# Mutating an antibody Fv against a DUF503 protein

The target was a bacterial DUF503 domain-containing protein.

Target sequence: MTAVGLLTVDLQIPGSRSLKSKRKVVKSIVARLRQRFNVAVAEVDYLDKWQRCLIGVSAVSNDARHVDSQLRKALDSIEGMGLAVILDFEIEIL

Starting Fv, numbered sequentially along each chain: VH: QVQLQQSGPDVVRPGVSVKISCKGSGYWDETPSIHWVKQSHAKSLEWIGVIFLQVDAAKYNQKFKGKAAITVDKSSSTAYLELARLTSEDSAIYYCASGTAVYTLRYWGQGTSVTVSS VL: DIVLTQSPATLSVTPGDSVSLSCRASQTISLRLHWYQQKSHESPRLLIKYLDELESGIPSRFSGSGSGTDFTLSINSVETEDFGMYFCQQVRTILGTFGAGTKLELK

Structure prediction before any mutation:
């Protein structure tokens, strides 16, 4: 049975004073998630904000528990990078 | 692995503020965040907020905005919860907690009792 | 906002009984539920994470089950050390909402 999950993470990037500096942080987060996990990742909102971004992460598997585990680990990785404040998140298994 | 030691109980008058400490030891540098939780007389637990240690910035439950301030002193491995303009509704036990994942609160301090007495 | 409703508020049992504690969410939280135990005069203790993953050092008589919105903590053959409060926590969102708890007490 195909299972799909979506993690959305609302981030504040303190101390960023330009769109360029924010995008550098976002690219680092996105790249590290893609390297470590079998997930699709993108910045999906607040593209023009200097200190905010919304990151979307999706996973697919034949097992909903595995999907949740991958998204859980992705969220933990974002926290562990120490680059941003997590303003909110949501994990939904579809 | 992480041990959290909180400051002792406080009895305070209404209208003042209190600052609770949470000193970490053991594997403190493996902790990405410190959470604060209130336990009222009715035994219910309420999440107050979290501080993300690397960026030294906090996120609060909206209910506690303006009431609570969460800070950290990395050099002493100590997090703080400051509660302002205390009323009898603030009388509770306050816990700090940590873990290796967001909201997996594995390690808890012993709690700090705050009593607001008229 | 996600509301967690625990029932019953109090459960009186004799050691050796097997019991089930209920936690219901106002909207689906999938498998993103933790269970905590709090004995008298102690801090909360993580028992079960993500629905049914038993935390290291927790006796196997504890188990979690459920789906979507309806969750159960089961204790097979209650021991005297098990009396205390039990809380569920949703971990689908940053708010990390707790239920009001179930008191497990000696009959």
């Amino acid at each position: 049975m195909t299972a799909v999950g979506l993690l959305t993470v609302d981030l504040q990037i303190p101390g960023s004073r330009s769109l360029k500096s924010k995008r550098k942080v976002v690219k680092s987060i996105v790249a590290r998630l893609r390297q470590r996990f079998n997930v699709a990742v993108a910045e999906v909102d607040y593209l023009d904000k200097w200190q905010r971004c919304l990151i979307g992460v999706s996973a697919v598997s034949n097992d909903a528990r595995h999907v949740d585990s991958q998204l859980r680990k992705a969220l933990d990785s974002i926290e562990g990078m120490g680059l941003a404040v997590i303003l909110d998140f949501e994990i939904e298994i579809l | 692995q992480v041990q959290l030691q909180q400051s002792g109980p406080d009895v305070v008058r209404p209208g003042v503020s209190v600052k609770i400490s949470c000193k970490g030891s053991g594997y403190w540098d493996e902790t990405p965040s410190i959470h604060w939780v209130k336990q009222s007389h009715a035994k219910s637990l309420e999440w107050i907020g979290v501080i993300f240690l690397q960026v030294d910035a906090a996120k609060y439950n909206q209910k506690f905005k303006g009431k609570a301030a969460i800070t950290v002193d990395k050099s002493s491995s100590t997090a703080y919860l400051e509660l302002a303009r205390l009323t009898s509704e603030d009388s509770a036990i306050y816990y700090c907690a940590s873990g290796t994942a967001v909201y997996t609160l594995r390690y808890w301090g012993q709690g700090t009792s705050v009593t607001v007495s008229s | 906002d996600i509301v967690l409703t625990q029932s019953p508020a109090t459960l009186s049992v004799t050691p050796g009984d097997s019991v089930s504690l209920s936690c219901r969410a106002s909207q689906t939280i999938s498998l993103r539920l933790h269970w905590y135990q709090q004995k008298s005069h102690e801090s909360p203790r993580l028992l079960i994470k993500y629905l049914d993953e038993l935390e290291s050092g927790i006796p196997s008589r504890f188990s979690g089950s459920g789906s979507g919105t309806d969750f159960t903590l089961s204790i097979n053959s209650v021991e005297t050390e098990d009396f205390g409060m039990y809380f569920c926590q949703q971990v689908r969102t940053i708010l990390g909402t707790f239920g009001a708890g179930t008191k497990l007490e000696l009959k």

All structures and outcomes here were computed rather than measured, so real binding may differ.

## Candidate 1: VH A57F

Following VH A57F, the Fv was predicted to bind more weakly. This CDR-H2 alanine only grazed target V85, whereas phenylalanine reached target L87. Nearby, VH F52 lost contact with target I86, suggesting that the added bulk disturbed existing packing.

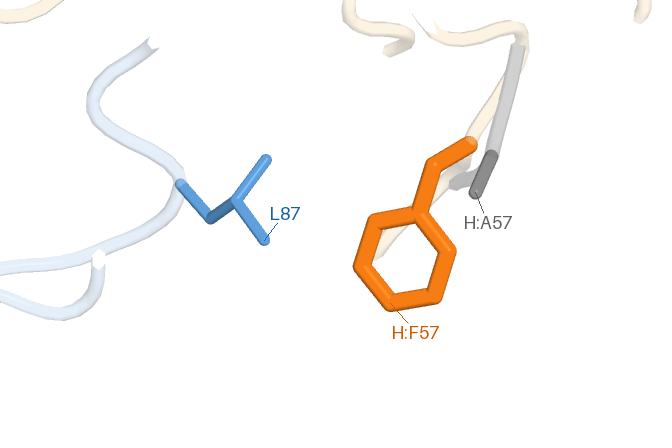
VH A57F beside target L87, with the old binder overlaid on the new pose (old side chain gray, new orange, target blue). Dashes in these pictures mark polar contacts in a single prediction; the text goes by what most predictions agree on, which may be fewer bonds.

## Candidate 2: VL L31R

Incorporating VL L31R sharply reduced predicted affinity. The CDR-L1 leucine had rested against target helix residues R65 and D68. Repulsion from target R65 was a plausible cause, but the variant could not be placed reliably, so its contacts remained uncertain.

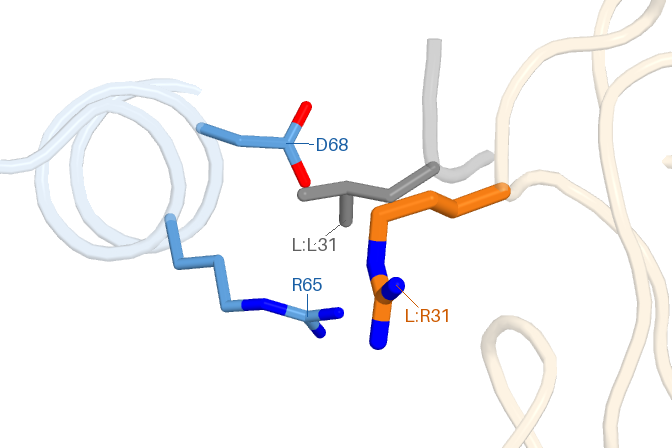
VL L31R with target R65 and D68.

## Candidate 3: VL T93R

With VL T93R, modelled binding improved relative to the parent sequence. In CDR-L3, threonine had only skimmed target strand residues D88, F89 and E90. Arginine formed a salt bridge with target D88 and lay against E90. Its reach and positive charge probably suited this acidic patch, outweighing a lost hydrogen bond from VL R92 to the target I91 backbone. The mutation was carried forward.

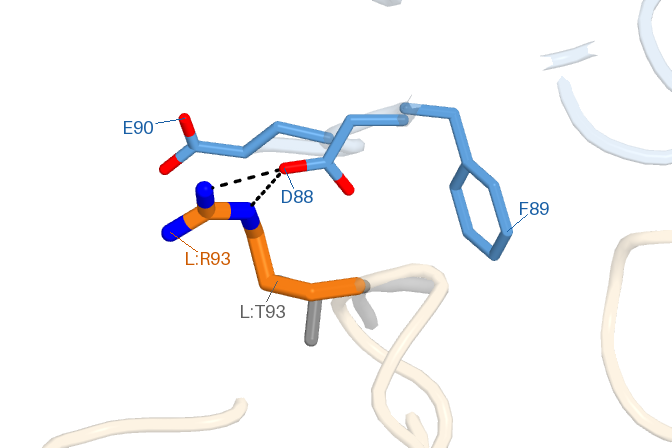
VL T93R with target D88, F89 and E90.

## Candidate 4: VH F52M

The computed outcome of VH F52M was a greatly destabilized complex. The CDR-H2 phenylalanine had spanned target E79, V85 and I86, but methionine kept only the latter two, and VH V55 shifted its contacts. A flexible chain apparently could not replace the broad, rigid ring between the target's helix and strand.

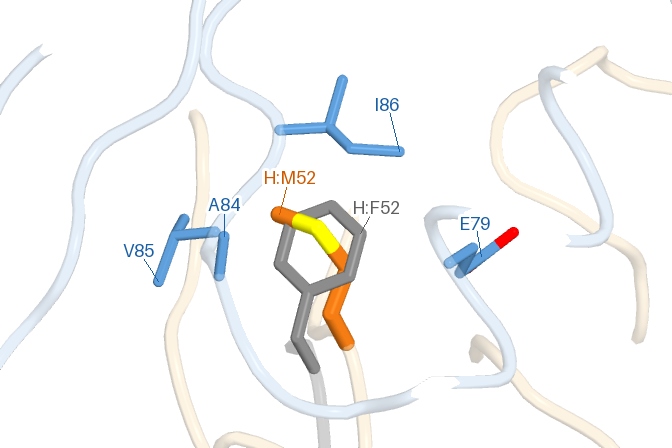
VH F52M with target E79, A84, V85 and I86.

## Candidate 5: VL I94L

VL I94L gave a worse predicted binder. This CDR-L3 isoleucine lay along the target strand from I86 to F89. Leucine retained the contacts with target D88 and F89, including a hydrogen bond from its backbone to D88, but lost I86 and L87. Since the two side chains are isomers, the position of the branch probably mattered.

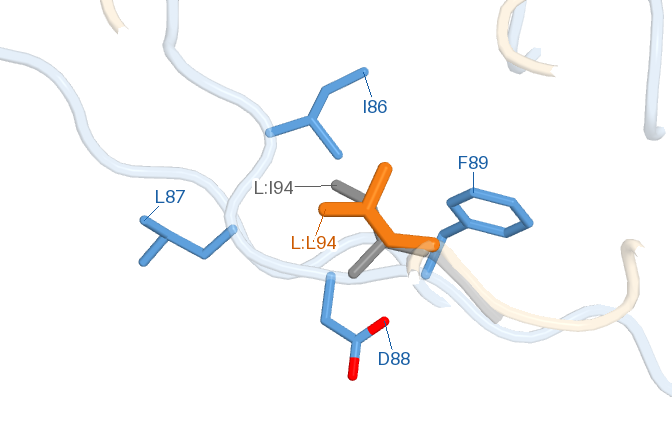
VL I94L with target I86, L87, D88 and F89.

## Candidate 6: VH A57D

Following VH A57D, the Fv was expected to bind far more weakly. Alanine had brushed target V85, while aspartate found no stable partner, and VH S33 and VH F52 both lost contact with target E79. A negative charge may have been poorly tolerated beside this hydrophobic stretch. Together with the phenylalanine result, this suggested a preference for a small, neutral residue.

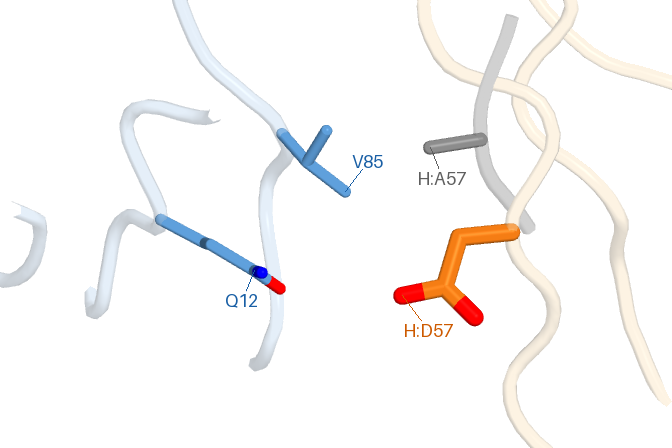
VH A57D with target Q12 and V85.

## Candidate 7: VL R32T

Incorporating VL R32T reduced computed affinity. The CDR-L1 arginine had formed a salt bridge with target D68 and leaned against target I91. Threonine scarcely reached either, so the loss of both charge and length was the likely cost.

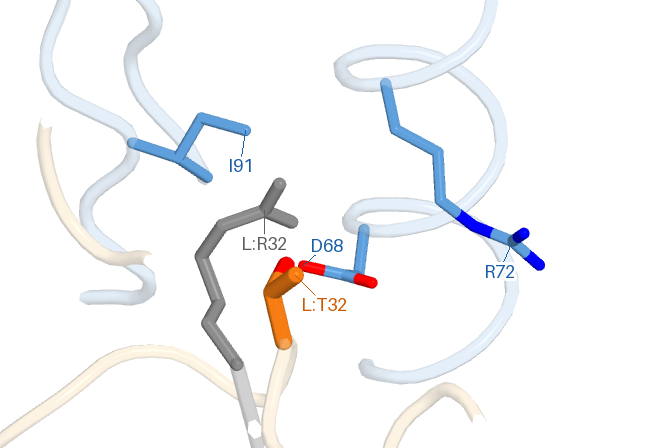
VL R32T with target D68, R72 and I91.

## Candidate 8: VL Y50N

With VL Y50N, predicted binding deteriorated relative to the parent sequence. Both residues at this CDR-L2 position contacted target R72, although a small amide offers arginine less surface than an aromatic ring does. VH P32, VH S33 and VH F52 also lost target E79, suggesting a wider shift in the pose.

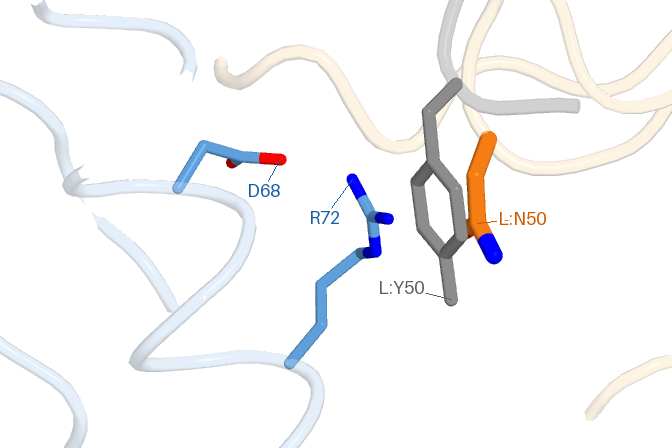
VL Y50N with target D68 and R72.

## Candidate 9: VL R93I

VL R93I strongly destabilized the modelled complex. Isoleucine gave up the salt bridge to target D88 and the contact with E90, merely grazing F89. The neighboring VL I94 also lost its backbone hydrogen bond to target D88. A hydrophobic side chain seemed a poor match for these carboxylates.

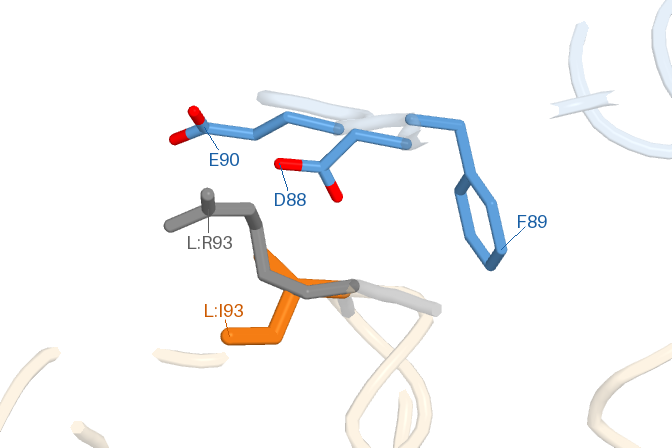
VL R93I with target D88, F89 and E90.

## Candidate 10: VH K59R

VH K59R made a worse binder in the prediction. At this CDR-H2 position, lysine and arginine each rested against target L87 and hydrogen-bonded to its backbone. The contacts did not explain the difference.

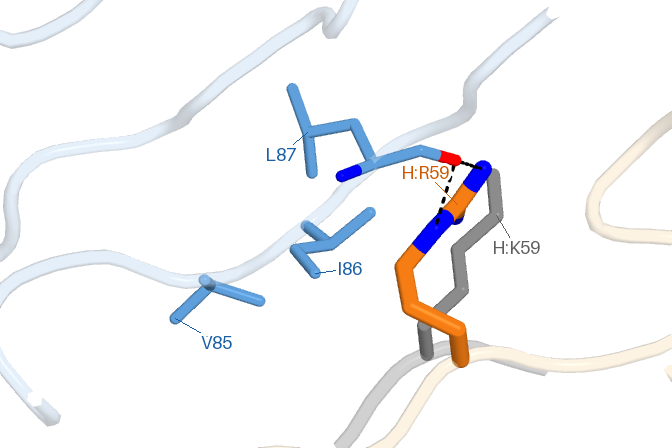
VH K59R with target V85, I86 and L87.

## Candidate 11: VH S33G

Following VH S33G, the Fv was predicted to bind much more weakly. The CDR-H1 serine had hydrogen-bonded to target E79, whereas glycine made no lasting contact, and VH F52 lost target I86. Removing the hydroxyl probably deprived the carboxylate of a valuable partner, and glycine may also have loosened the loop.

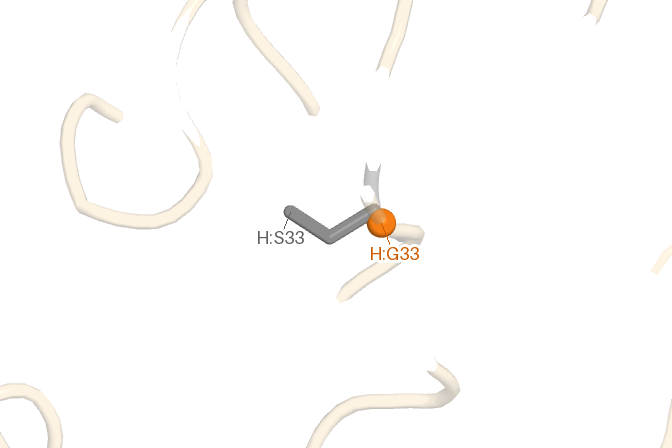
VH S33G, with the old binder overlaid on the new pose and no target residue near enough to draw.

## Candidate 12: VL S30G

Incorporating VL S30G boosted predicted affinity. This CDR-L1 serine had only brushed target I93, and glycine had no consistent partner. Elsewhere, VL R93 gained a salt bridge to target E90, while VL R92 lost its packing there and VH K59 lost its hydrogen bond to target L87. The benefit was probably indirect, perhaps through greater backbone freedom. The mutation joined VL T93R in the parent sequence.

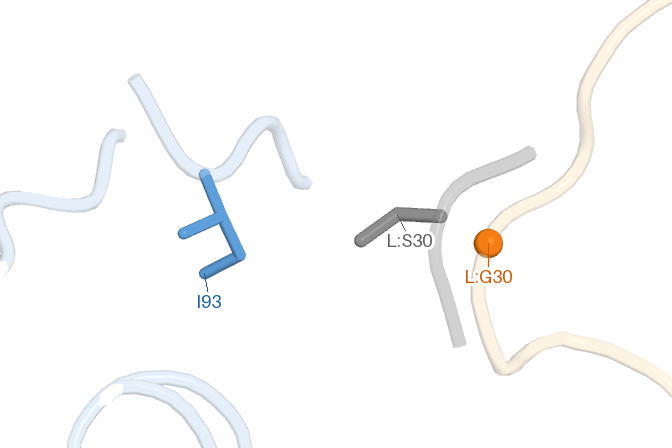
VL S30G with target I93.

## Candidate 13: VL L31S

With VL L31S, computed binding fell below that of the new parent sequence. Leucine had covered target R65 and D68, but serine hardly reached D68, and the salt bridge from VL R93 to target E90 disappeared. As arginine had also fared poorly here, the position appeared to favor nonpolar bulk.

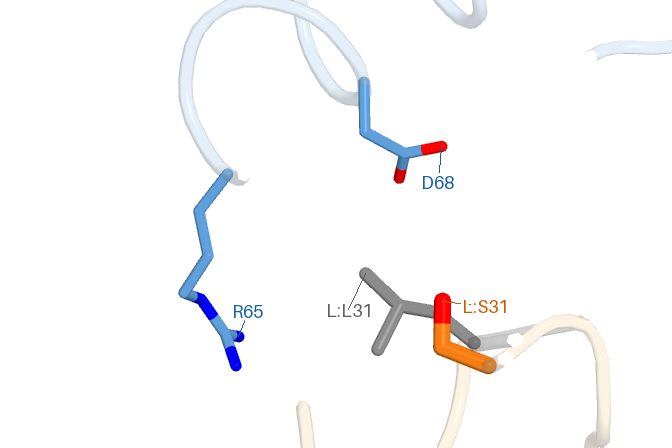
VL L31S with target R65 and D68.

## Candidate 14: VL R93Y

The predicted outcome of VL R93Y was a much less stable complex. Salt bridges to target D88 and E90 gave way to a glancing contact with F89. As with isoleucine at this position, VL I94 lost its hydrogen bond to target D88, suggesting that arginine also helped hold its neighbor against the strand.

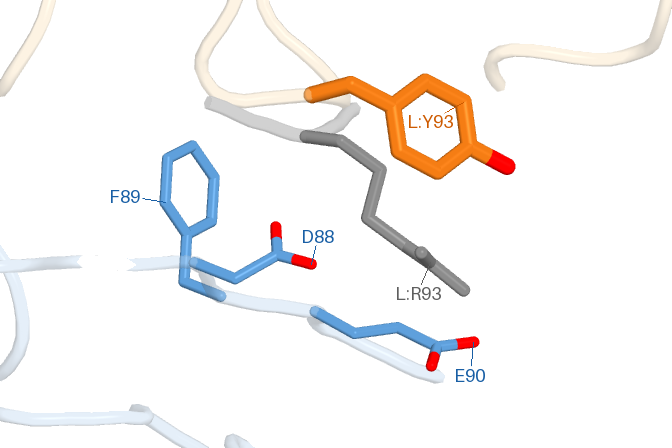
VL R93Y with target D88, F89 and E90.

## Candidate 15: VL I94L

VL I94L, now in the parent sequence carrying VL S30G, gave a far worse predicted binder. Leucine preserved the interactions with target D88 and F89 but again lost L87, pointing to that hydrophobic contact as isoleucine's likely advantage.

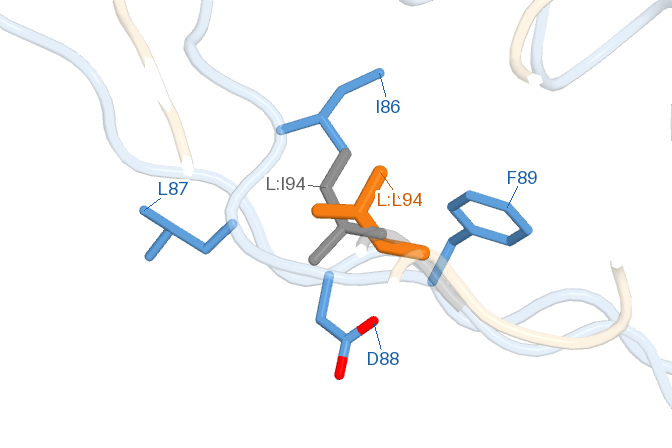
VL I94L beside target I86, L87, D88 and F89.

## Candidate 16: VL R92V

Following VL R92V, the Fv was expected to bind more strongly. The CDR-L3 arginine had formed a salt bridge with target E90, whereas valine only skimmed F89 and E90. VL R93 also lost target E90 but kept D88. These losses did not explain the gain, though valine may have steadied the loop or relieved repulsion between adjacent arginines. The mutation was carried forward.

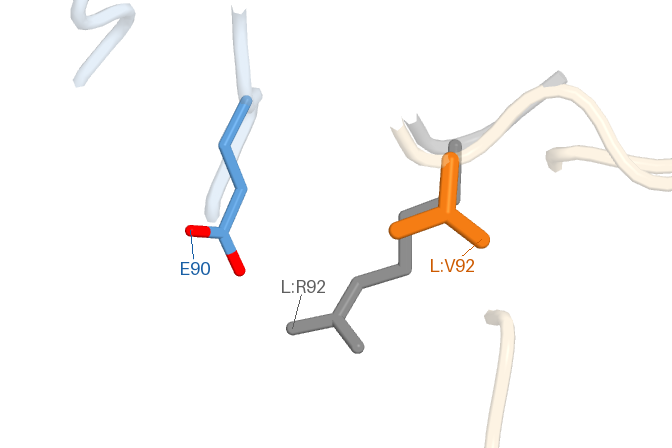
VL R92V with target E90.

## Candidate 17: VL I94L

Incorporating VL I94L into the parent sequence carrying VL R92V greatly reduced modelled affinity. Leucine kept target D88 and F89 but lost I86 and L87. No other contacts changed, strengthening the inference that isoleucine's shape fitted this strand better.

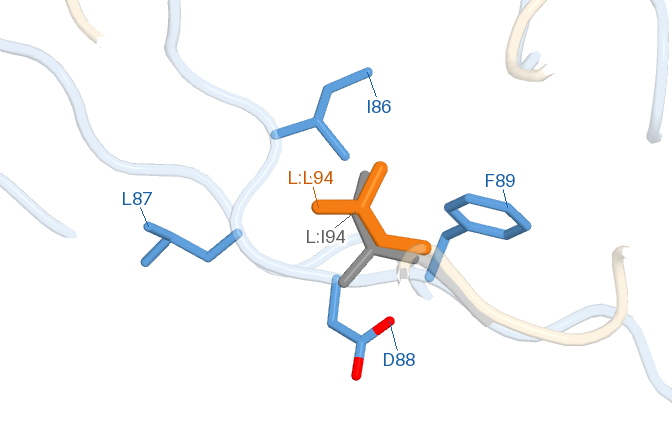
VL I94L alongside target I86, L87, D88 and F89.

## The resulting design

The best design carried VL S30G + R92V + T93R. It was predicted to bind far better than the starting Fv, and its interface was modelled with confidence.

Final sequence: VH: QVQLQQSGPDVVRPGVSVKISCKGSGYWDETPSIHWVKQSHAKSLEWIGVIFLQVDAAKYNQKFKGKAAITVDKSSSTAYLELARLTSEDSAIYYCASGTAVYTLRYWGQGTSVTVSS VL: DIVLTQSPATLSVTPGDSVSLSCRASQTIGLRLHWYQQKSHESPRLLIKYLDELESGIPSRFSGSGSGTDFTLSINSVETEDFGMYFCQQVVRILGTFGAGTKLELK

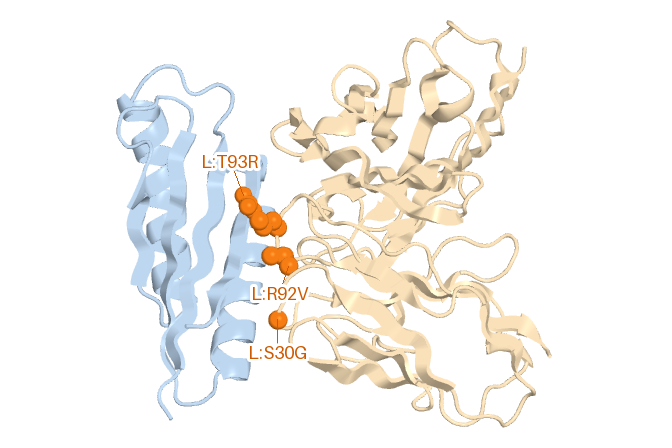
The final complex, with the target pale blue, the binder pale orange and the mutated side chains as orange spheres.

## What the target favors in a binder

Along the target strand, the predictions favored arginine at VL 93 to pair with target D88, and isoleucine at VL 94 to fit against target I86 through F89. Salt bridges to target E90 appeared dispensable. Glycine at VL 30 and valine at VL 92 were preferred despite making little direct contact.

Along the target helix, they favored leucine at VL 31 against target R65 and D68, arginine at VL 32 to pair with target D68, and tyrosine at VL 50 against target R72. VL D52 and VL E53 formed salt bridges with target R65 and R72, respectively, but were never varied. Target E79 was best served by a hydrogen-bonding serine at VH 33 and an aromatic ring at VH 52, which also covered target V85 and I86.

The predictions argued against uncharged replacements at VL 93, polar or charged residues at VL 31, bulk or negative charge at VH 57, and smaller residues at VH 33, VL 32 or VL 50. Even the conservative mutations VL I94L, VH F52M and VH K59R weakened predicted binding, so chemical similarity alone did not make a substitution safe.